User: The target is a PemK/MazF family toxin from a type II toxin-antitoxin system of the Mycobacterium avium complex, and the binder is a nanobody.

Target sequence: MNRAMQSNVYRVDFGRGPTPWVVLSNDSRNRNLDTVLAARITTTTTNARPPTVVPLNAADPVSGYVLVDDIVQLYHDELTEPFGSLSLPTMREISAALRIALP

Starting nanobody: QVQLVESGGGLVQAGGSLTLSCVASGRISNINAMGWFRQAPGKEREFVAAIGRTSDSTNYADSVKGRFTISRDDAKNTVYLQMNSLKPEETAVYYCAATLRLLSWLDPGYYQYWGQGTQVTVSS

Here is the predicted structure of the unmutated complex.
């Protein structure tokens, strides 16, 4: 059984087609609980970008934006289509955005 | 996966009352909130009400506060929307939705699971 890991990107299908999500929760939680916390990755762009929206860059496996405040709890077996991992610079920006979303 | 089934829609006269029900089934333990949205012809889907994991965790659109009440029955995995003093402009398809999101439940884009909708028609 694959256990989802922090920074990994998965495509998840809730019944309306697959959408990309990145695992945010730390690996101690990921190893010990049935669920992980994940945030949505979207291709939607706006001219106004709040601090909780983190842009992806060329080092990341997908393009778009992480919606850091769009956090869900997912079971490990719902994360069936792995699609790479976010880069370290992107994960540092996500950590900063989390402090804003979850003070 | 989660399935949501609405019931209770129909035709009602203005000033009347109606109760909608939404039964959730499947892998529901990670649902953090369930809500109701509505969509009138030619308009965007709009938030009506949401309820979190406890009965005290409720949010209402300003236009329905004091007239609509959202509630839950944990034993039946069912969420209810009691609609009182209905107005003709509340004619719409009402959708039950469920979100896995831990924060803010007002935006339809934050909900992962949706029912098929139930028509509510308020005649003048």
């Amino acid at each position: 059984m694959n256990r989802a890991m922090q920074s990994n990107v998965y495509r998840v299908d809730f019944g309306r087609g697959p959408t990309p999500w990145v695992v945010l929760s730390n690996d101690s939680r990921n190893r010990n609980l049935d669920t992980v916390l994940a945030a949505r990755i979207t291709t939607t762009t706006t001219n106004a970008r709040p601090p909780t929206v983190v842009p992806l860059n060329a080092a990341d496996p997908v393009s778009g934006y992480v919606l850091v405040d769009d956090i869900v709890q997912l079971y490990h077996d719902e994360l069936t289509e792995p699609f790479g991992s976010l880069s370290l610079p992107t994960m540092r920006e996500i950590s900063a955005a989390l402090r804003i979303a979850l003070p | 996966q989660v399935q949501l089934v609405e019931s209770g829609g129909g035709l009602v006269q203005a000033g009347g009352s109606l109760t909608l029900s939404c039964v959730a089934s499947g892998r529901i333990s990670n649902i953090n909130a369930m809500g109701w949205f509505r969509q009138a012809p030619g308009k965007e889907r709009e938030f009506v009400a949401a309820i979190g994991r406890t009965s005290d965790s409720t949010n209402y659109a300003d236009s329905v506060k004091g007239r609509f009440t959202i509630s839950r029955d944990d034993a039946k995995n069912t969420v209810y929307l009691q609609m009182n003093s209905l107005k003709p402009e509340e004619t719409a398809v009402y959708y039950c939705a469920a979100t896995l999101r831990l924060l803010s439940w007002l935006d339809p884009g934050y909900y992962q699971y949706w029912g098929q909708g139930t028509q509510v028609t308020v005649s003048s």

What is the site like?

Advisor: It centers on the target's strand from I71 to Y75, with D69 and D70 in the preceding loop and D77 and E78 in the following helix. Nearby are F14, R16, W21 and R40. Numbering is sequential along each chain, with no antibody scheme. All structures and binding effects here are computed, and none is measured.

User: What does R53L do to the starting nanobody?

Advisor: Predicted binding is essentially unchanged. This CDR2 edit trades a positive charge for a hydrophobic side chain, but neither version has a reliable placement on the target, so there are no contacts to compare. The starting design remains the parent sequence.

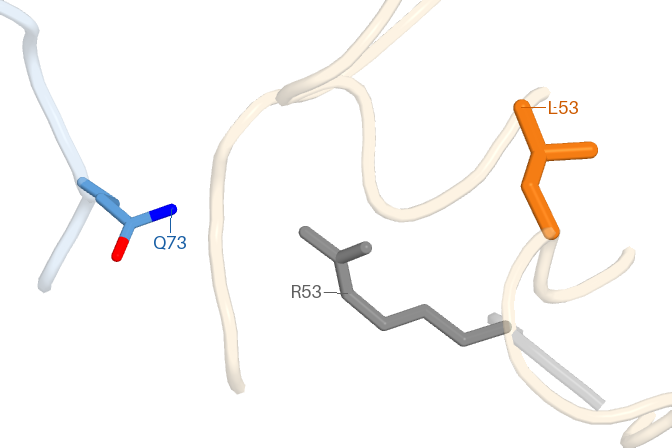
R53L near target Q73, with the old side chain gray, the new one orange and target residues blue. These views use one predicted model apiece and draw its polar contacts as dashes; only those that persist from model to model count as bonds in the text.

User: What about G52K/W105I?

Advisor: Predicted binding is improved, and this mutant becomes the parent sequence. The nanobody now settles into a defined pose, yet neither K52 in CDR2 nor I105 in CDR3 keeps a steady contact with the target. An effect on loop shape is possible, but the contacts don't explain the gain or show which edit is responsible.

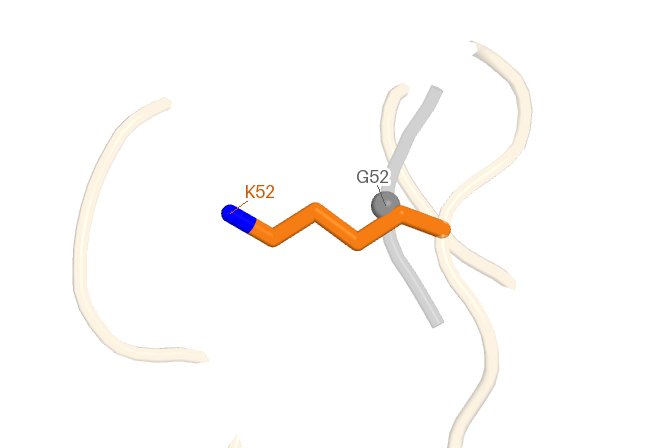
G52K, with no target residue close enough to be drawn.

User: How does R27L/Y111H fare?

Advisor: The pair is computed to be favorable and is carried forward. In CDR1, R27 lies against target Y75 and forms a salt bridge with D77, whereas L27 makes no lasting contact. In CDR3, a backbone hydrogen bond from Y111 to target R16 gives way to a glancing touch from H111.

The interface also shifts. Binder N30 gains a hydrogen bond to target Q73, binder L102 gains packing on V72, and framework R45 comes near the like-charged R16. Binder R101 and L103 lose their contacts with target D69. The rearrangement may outweigh the losses, though this mutant alone cannot separate the edits.

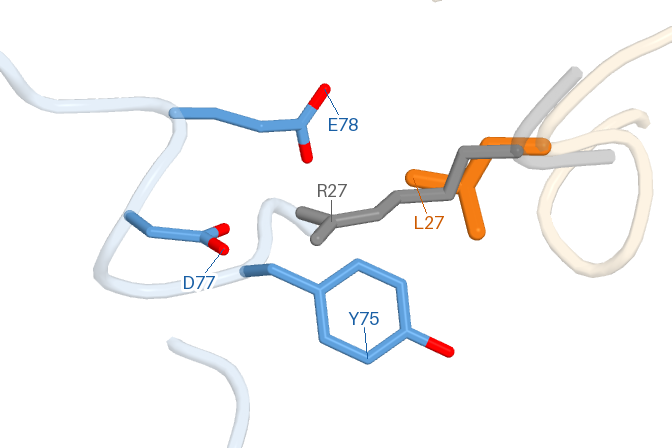
R27L beside target Y75, D77 and E78.

User: And S29V/L102F?

Advisor: Predicted affinity is far lower, and the mutant has no dependable pose. In the parent sequence, CDR1's S29 hydrogen-bonds to target Y75. CDR3's L102 pairs backbone to backbone with target I71 while packing against I71 and V72. Valine lacks serine's hydroxyl, and phenylalanine may be too bulky to let the backbones meet. Either could account for the loss.

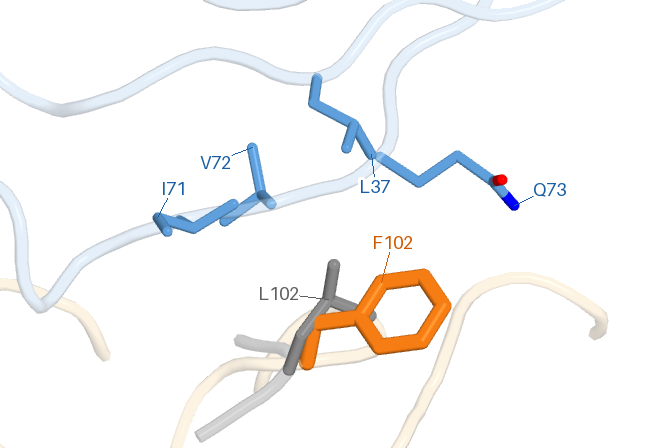
L102F overlaid on the parent's pose, with target L37, I71, V72 and Q73.

User: What happens with R101N?

Advisor: It is predicted to impair binding. Binder R101, in CDR3, only brushes target D70, I71 and V72, yet with asparagine the pose becomes uncertain. Such light contacts explain little. Arginine may offer a useful positive charge near the acidic D69 and D70, or it may support the loop's shape.

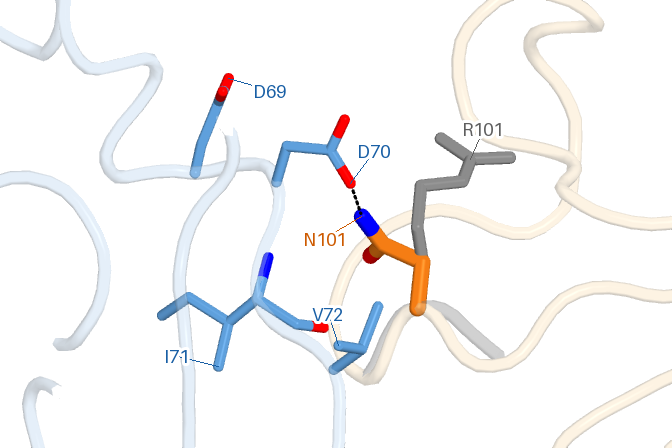
R101N near target D69, D70, I71 and V72.

User: What is the result for L27A/L102N?

Advisor: Predicted binding is sharply reduced, with no reliable pose. Binder L27 has no steady contact to lose, so suspicion falls on position 102, although the edit there isn't isolated. Asparagine is close to leucine in size but polar, a poor chemical match for the target's hydrophobic I71 and V72.

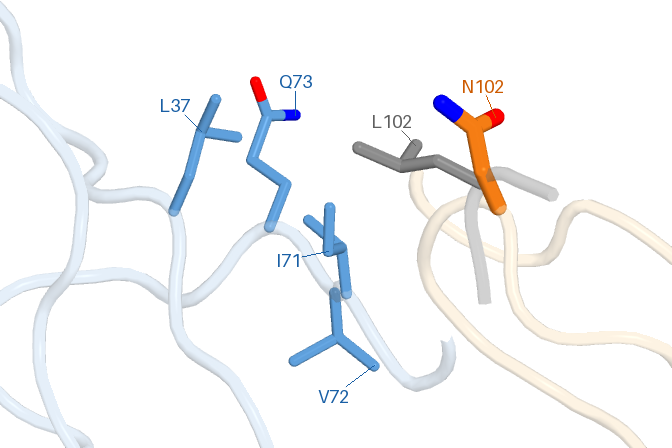
L102N overlaid on the parent's pose, with target L37, I71, V72 and Q73.

User: How about L103M/Q112V?

Advisor: This CDR3 pair is computed to be strongly unfavorable. Binder L103 rests against the target's I71 and the target's own L102, while binder Q112 lies against target F14. The mutant cannot be placed with confidence. Methionine is more flexible than leucine and valine is shorter than glutamine, so either might fit less closely despite being hydrophobic.

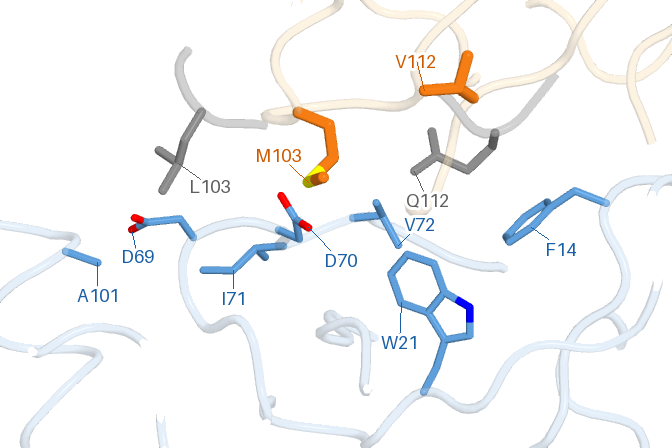
L103M/Q112V overlaid on the parent's pose, with target residues including F14, W21, I71 and V72.

User: What does L102Y/Y113R do?

Advisor: Predicted affinity drops steeply, and the pose is no longer defined. Tyrosine puts a large ring where binder L102 fits against target I71 and V72. Further along CDR3, arginine replaces the aromatic Y113, which packs against target F14. Both edits alter hydrophobic contacts, and their shares of the loss are unknown.

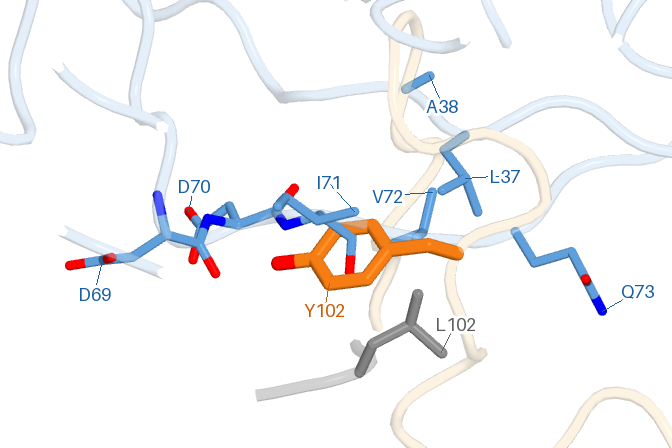
L102Y overlaid on the parent's pose, with target residues including L37, I71, V72 and Q73.

User: And Y110P?

Advisor: Predicted binding is greatly reduced. Binder Y110, in CDR3, lies against target W21 and R40, surfaces that suit a broad aromatic ring, and the proline mutant has no trustworthy pose. Proline removes that ring and also restricts the backbone, so lost packing and a distorted loop are both plausible causes.

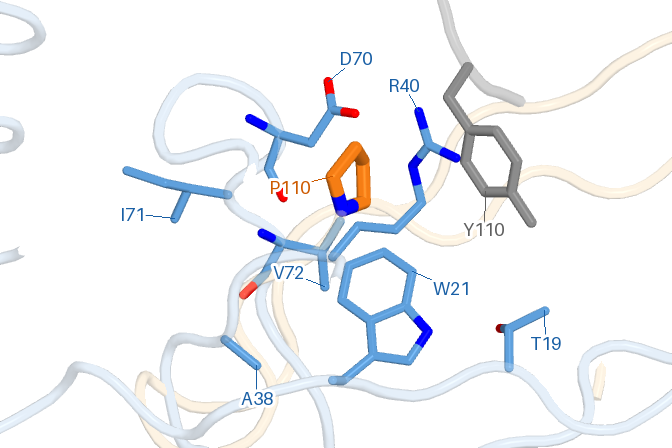
Y110P overlaid on the parent's pose, with target residues including W21, R40 and D70.

User: What comes of L27R?

Advisor: It is predicted to improve binding, and it joins the parent sequence. Where leucine makes no steady contact, the restored arginine packs along target Y75 and forms a salt bridge with D77. Its length and charge suit an aromatic residue beside an acid.

This also clarifies R27L/Y111H. With R27 back, Y111H is the only remaining edit from that pair, so the earlier predicted gain can be credited to it, even though H111 hardly touches the target.

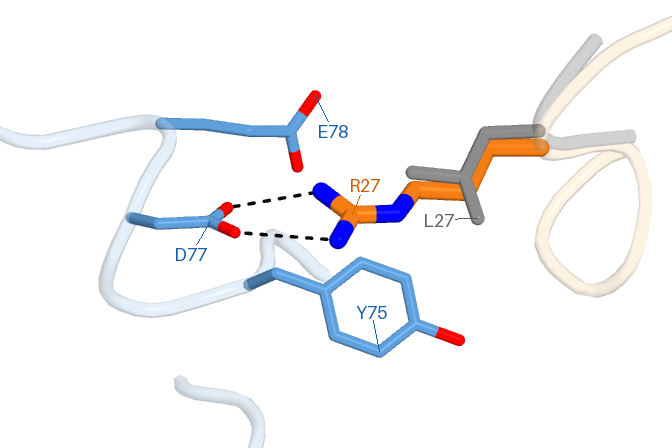
L27R beside target Y75, D77 and E78.

User: How does Y113N fare?

Advisor: Predicted affinity is much lower. Binder Y113 packs against target F14, and with the small, polar asparagine there the nanobody has no settled pose. This single edit shows that the position matters, probably because F14 needs a broad nonpolar partner. Y113R may therefore have contributed to the earlier loss with L102Y.

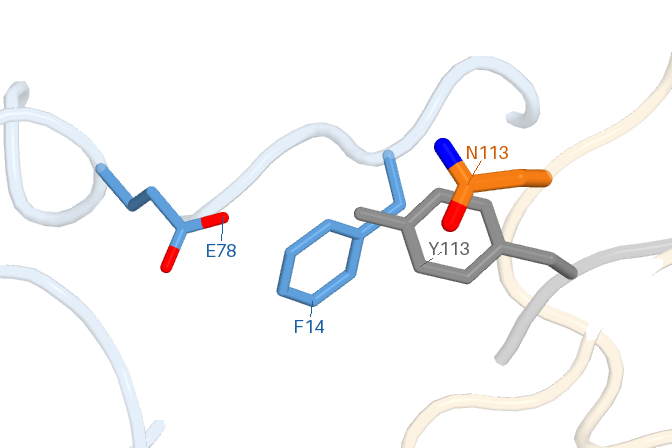
Y113N near target F14 and E78.

User: What about L100F?

Advisor: The edit is computed to be highly unfavorable. Binder L100, in CDR3, touches target F14 and V72. Phenylalanine keeps V72 and reaches L74, but loses F14. The larger ring apparently cannot sit where leucine does, which suggests that shape matters here as well as hydrophobicity.

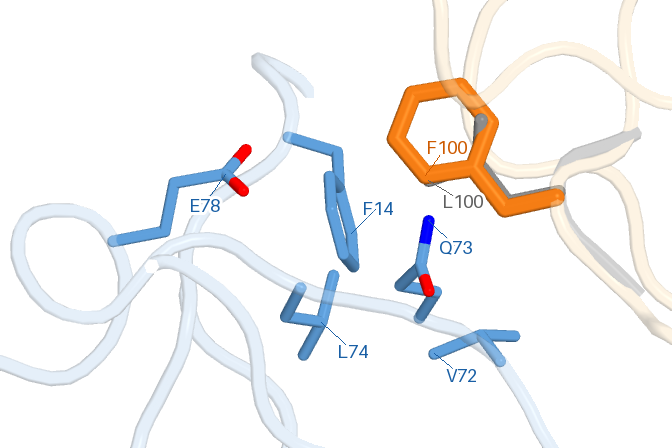
L100F among target F14, V72, Q73, L74 and E78.

User: What is the effect of Y110R?

Advisor: Predicted binding is about the same, and the parent sequence keeps tyrosine. Binder R110 still packs against target R40 and adds a salt bridge with D70, but it loses W21 and brings a positive charge close to that of R40. Binder L102 also loses its packing on target V72, and binder L103 its packing on I71. The salt bridge seems to offset these costs.

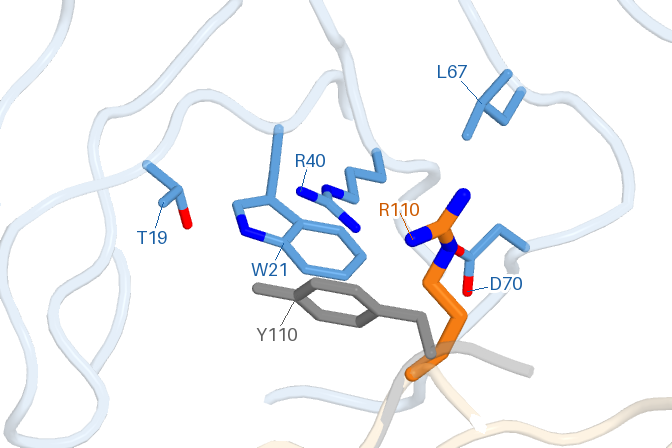
Y110R with target residues including W21, R40 and D70.

User: And Y110Q?

Advisor: Predicted binding is reduced. Glutamine packs against target R40 and hydrogen-bonds to it, but the W21 contact is gone, and binder L103 slips off target I71. With neither tyrosine's ring nor arginine's salt bridge, the hydrogen bond appears to be too little compensation.

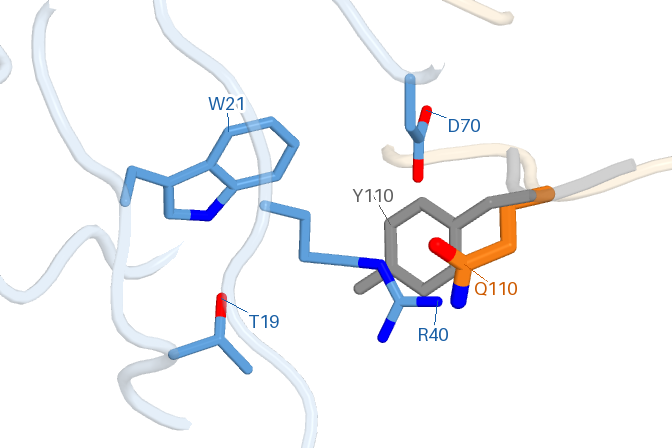
Y110Q with target T19, W21, R40 and D70.

User: What does L100F/L102T give?

Advisor: The pair is predicted to impair binding severely, and no reliable pose remains. Binder L100 normally packs on target F14 and V72, and binder L102 on I71 and V72. Threonine is shorter and more polar than leucine and may cover that strand poorly. However, L100F alone is already computed to be very costly, so the effect of L102T is unclear.

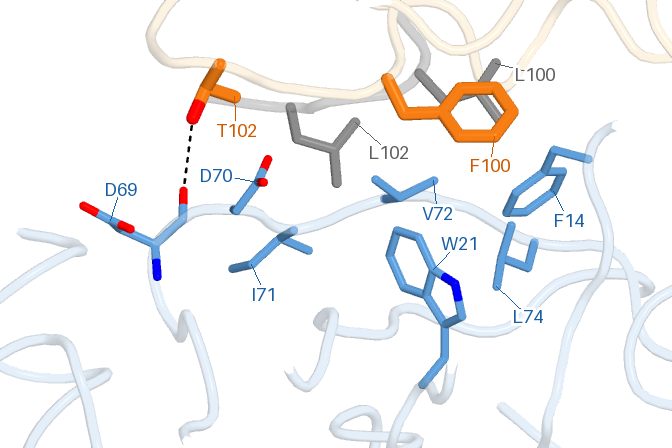
L100F/L102T with target residues including F14, I71, V72 and L74.

User: How does N30L do?

Advisor: Predicted affinity is higher, and the mutant becomes the parent sequence. Binder N30, in CDR1, hydrogen-bonds to target Q73, including its backbone, and packs against Q73 and Y75. Leucine gives up the hydrogen bonds but spreads across Q73, L74 and Y75. Covering this stretch with a nonpolar side chain seems worth more, perhaps because surface hydrogen bonds must compete with water.

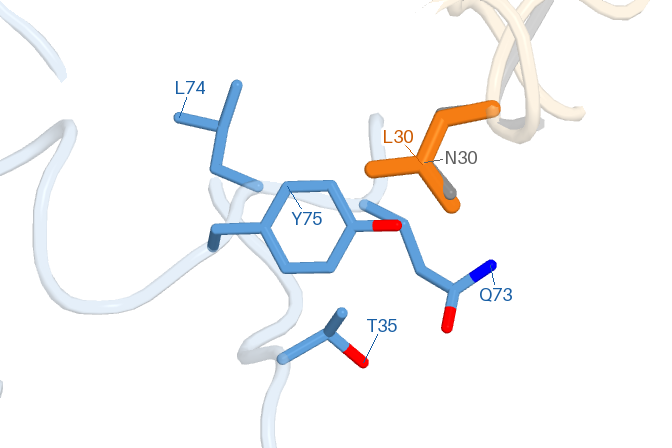
N30L with target T35, Q73, L74 and Y75.

User: What about L30V?

Advisor: It is computed to be unfavorable. Of leucine's contacts with target Q73, L74 and Y75, valine retains only Y75, and binder L100 also loses its packing on target F14. Valine is hydrophobic too, but it appears too short to span the strand.

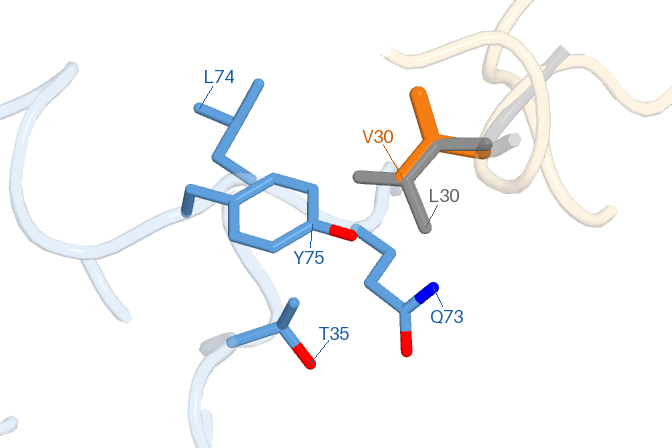
L30V with target T35, Q73, L74 and Y75.

User: And L30N/D107E?

Advisor: Predicted binding is reduced. Binder N30 recovers its hydrogen bonds to target Q73 and still touches Y75, but lacks leucine's packing on Q73 and L74. In CDR3, neither D107 nor E107 has a steady target contact. The earlier N30L result points to position 30 as the likely cause, though D107E isn't tested alone.

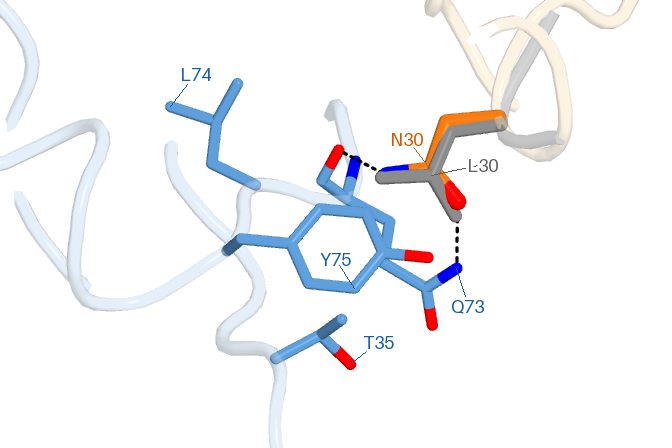
L30N with target T35, Q73, L74 and Y75.

User: Which design is best overall?

Advisor: It is the parent sequence carrying N30L/G52K/W105I/Y111H relative to the start. Its predicted binding is greatly improved, though the modelled interface is only moderately confident.

Final nanobody: QVQLVESGGGLVQAGGSLTLSCVASGRISLINAMGWFRQAPGKEREFVAAIKRTSDSTNYADSVKGRFTISRDDAKNTVYLQMNSLKPEETAVYYCAATLRLLSILDPGYHQYWGQGTQVTVSS

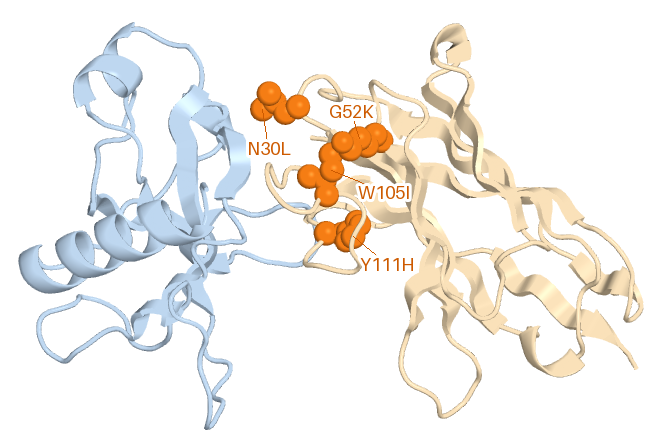
The whole final complex, with the target pale blue, the binder pale orange and the side chains that differ from the start as orange spheres.

User: What does this target want from a binder?

Advisor: The predictions favor a close hydrophobic fit around the target's F14 and its I71 to Y75 strand. In CDR3, that means leucine at 100 against F14 and V72, leucine at 102 packing on I71 and V72 with its backbone bonded to I71, and leucine at 103 against D69, I71 and the target's L102. Binder Q112 and the aromatic Y113 also cover F14, and framework W114 rests on R16. The evidence for 102, 103 and 112 comes only from paired edits.

In CDR1, the predictions favor arginine at 27 for target Y75 and D77, and leucine at 30 to span Q73 to Y75, with S29 hydrogen-bonding to Y75. Binder position 110, against target R40, suits tyrosine, or about equally an arginine that reaches D70. R101, H111 and the K52/I105 pair are worth keeping, although direct contacts don't explain their value.

The predictions argue against a bulky ring at 100, proline or glutamine at 110, asparagine at 101 or 113, and valine or asparagine at 30. Replacing the binder's L102 also looks risky, since every mutant that does so loses its pose.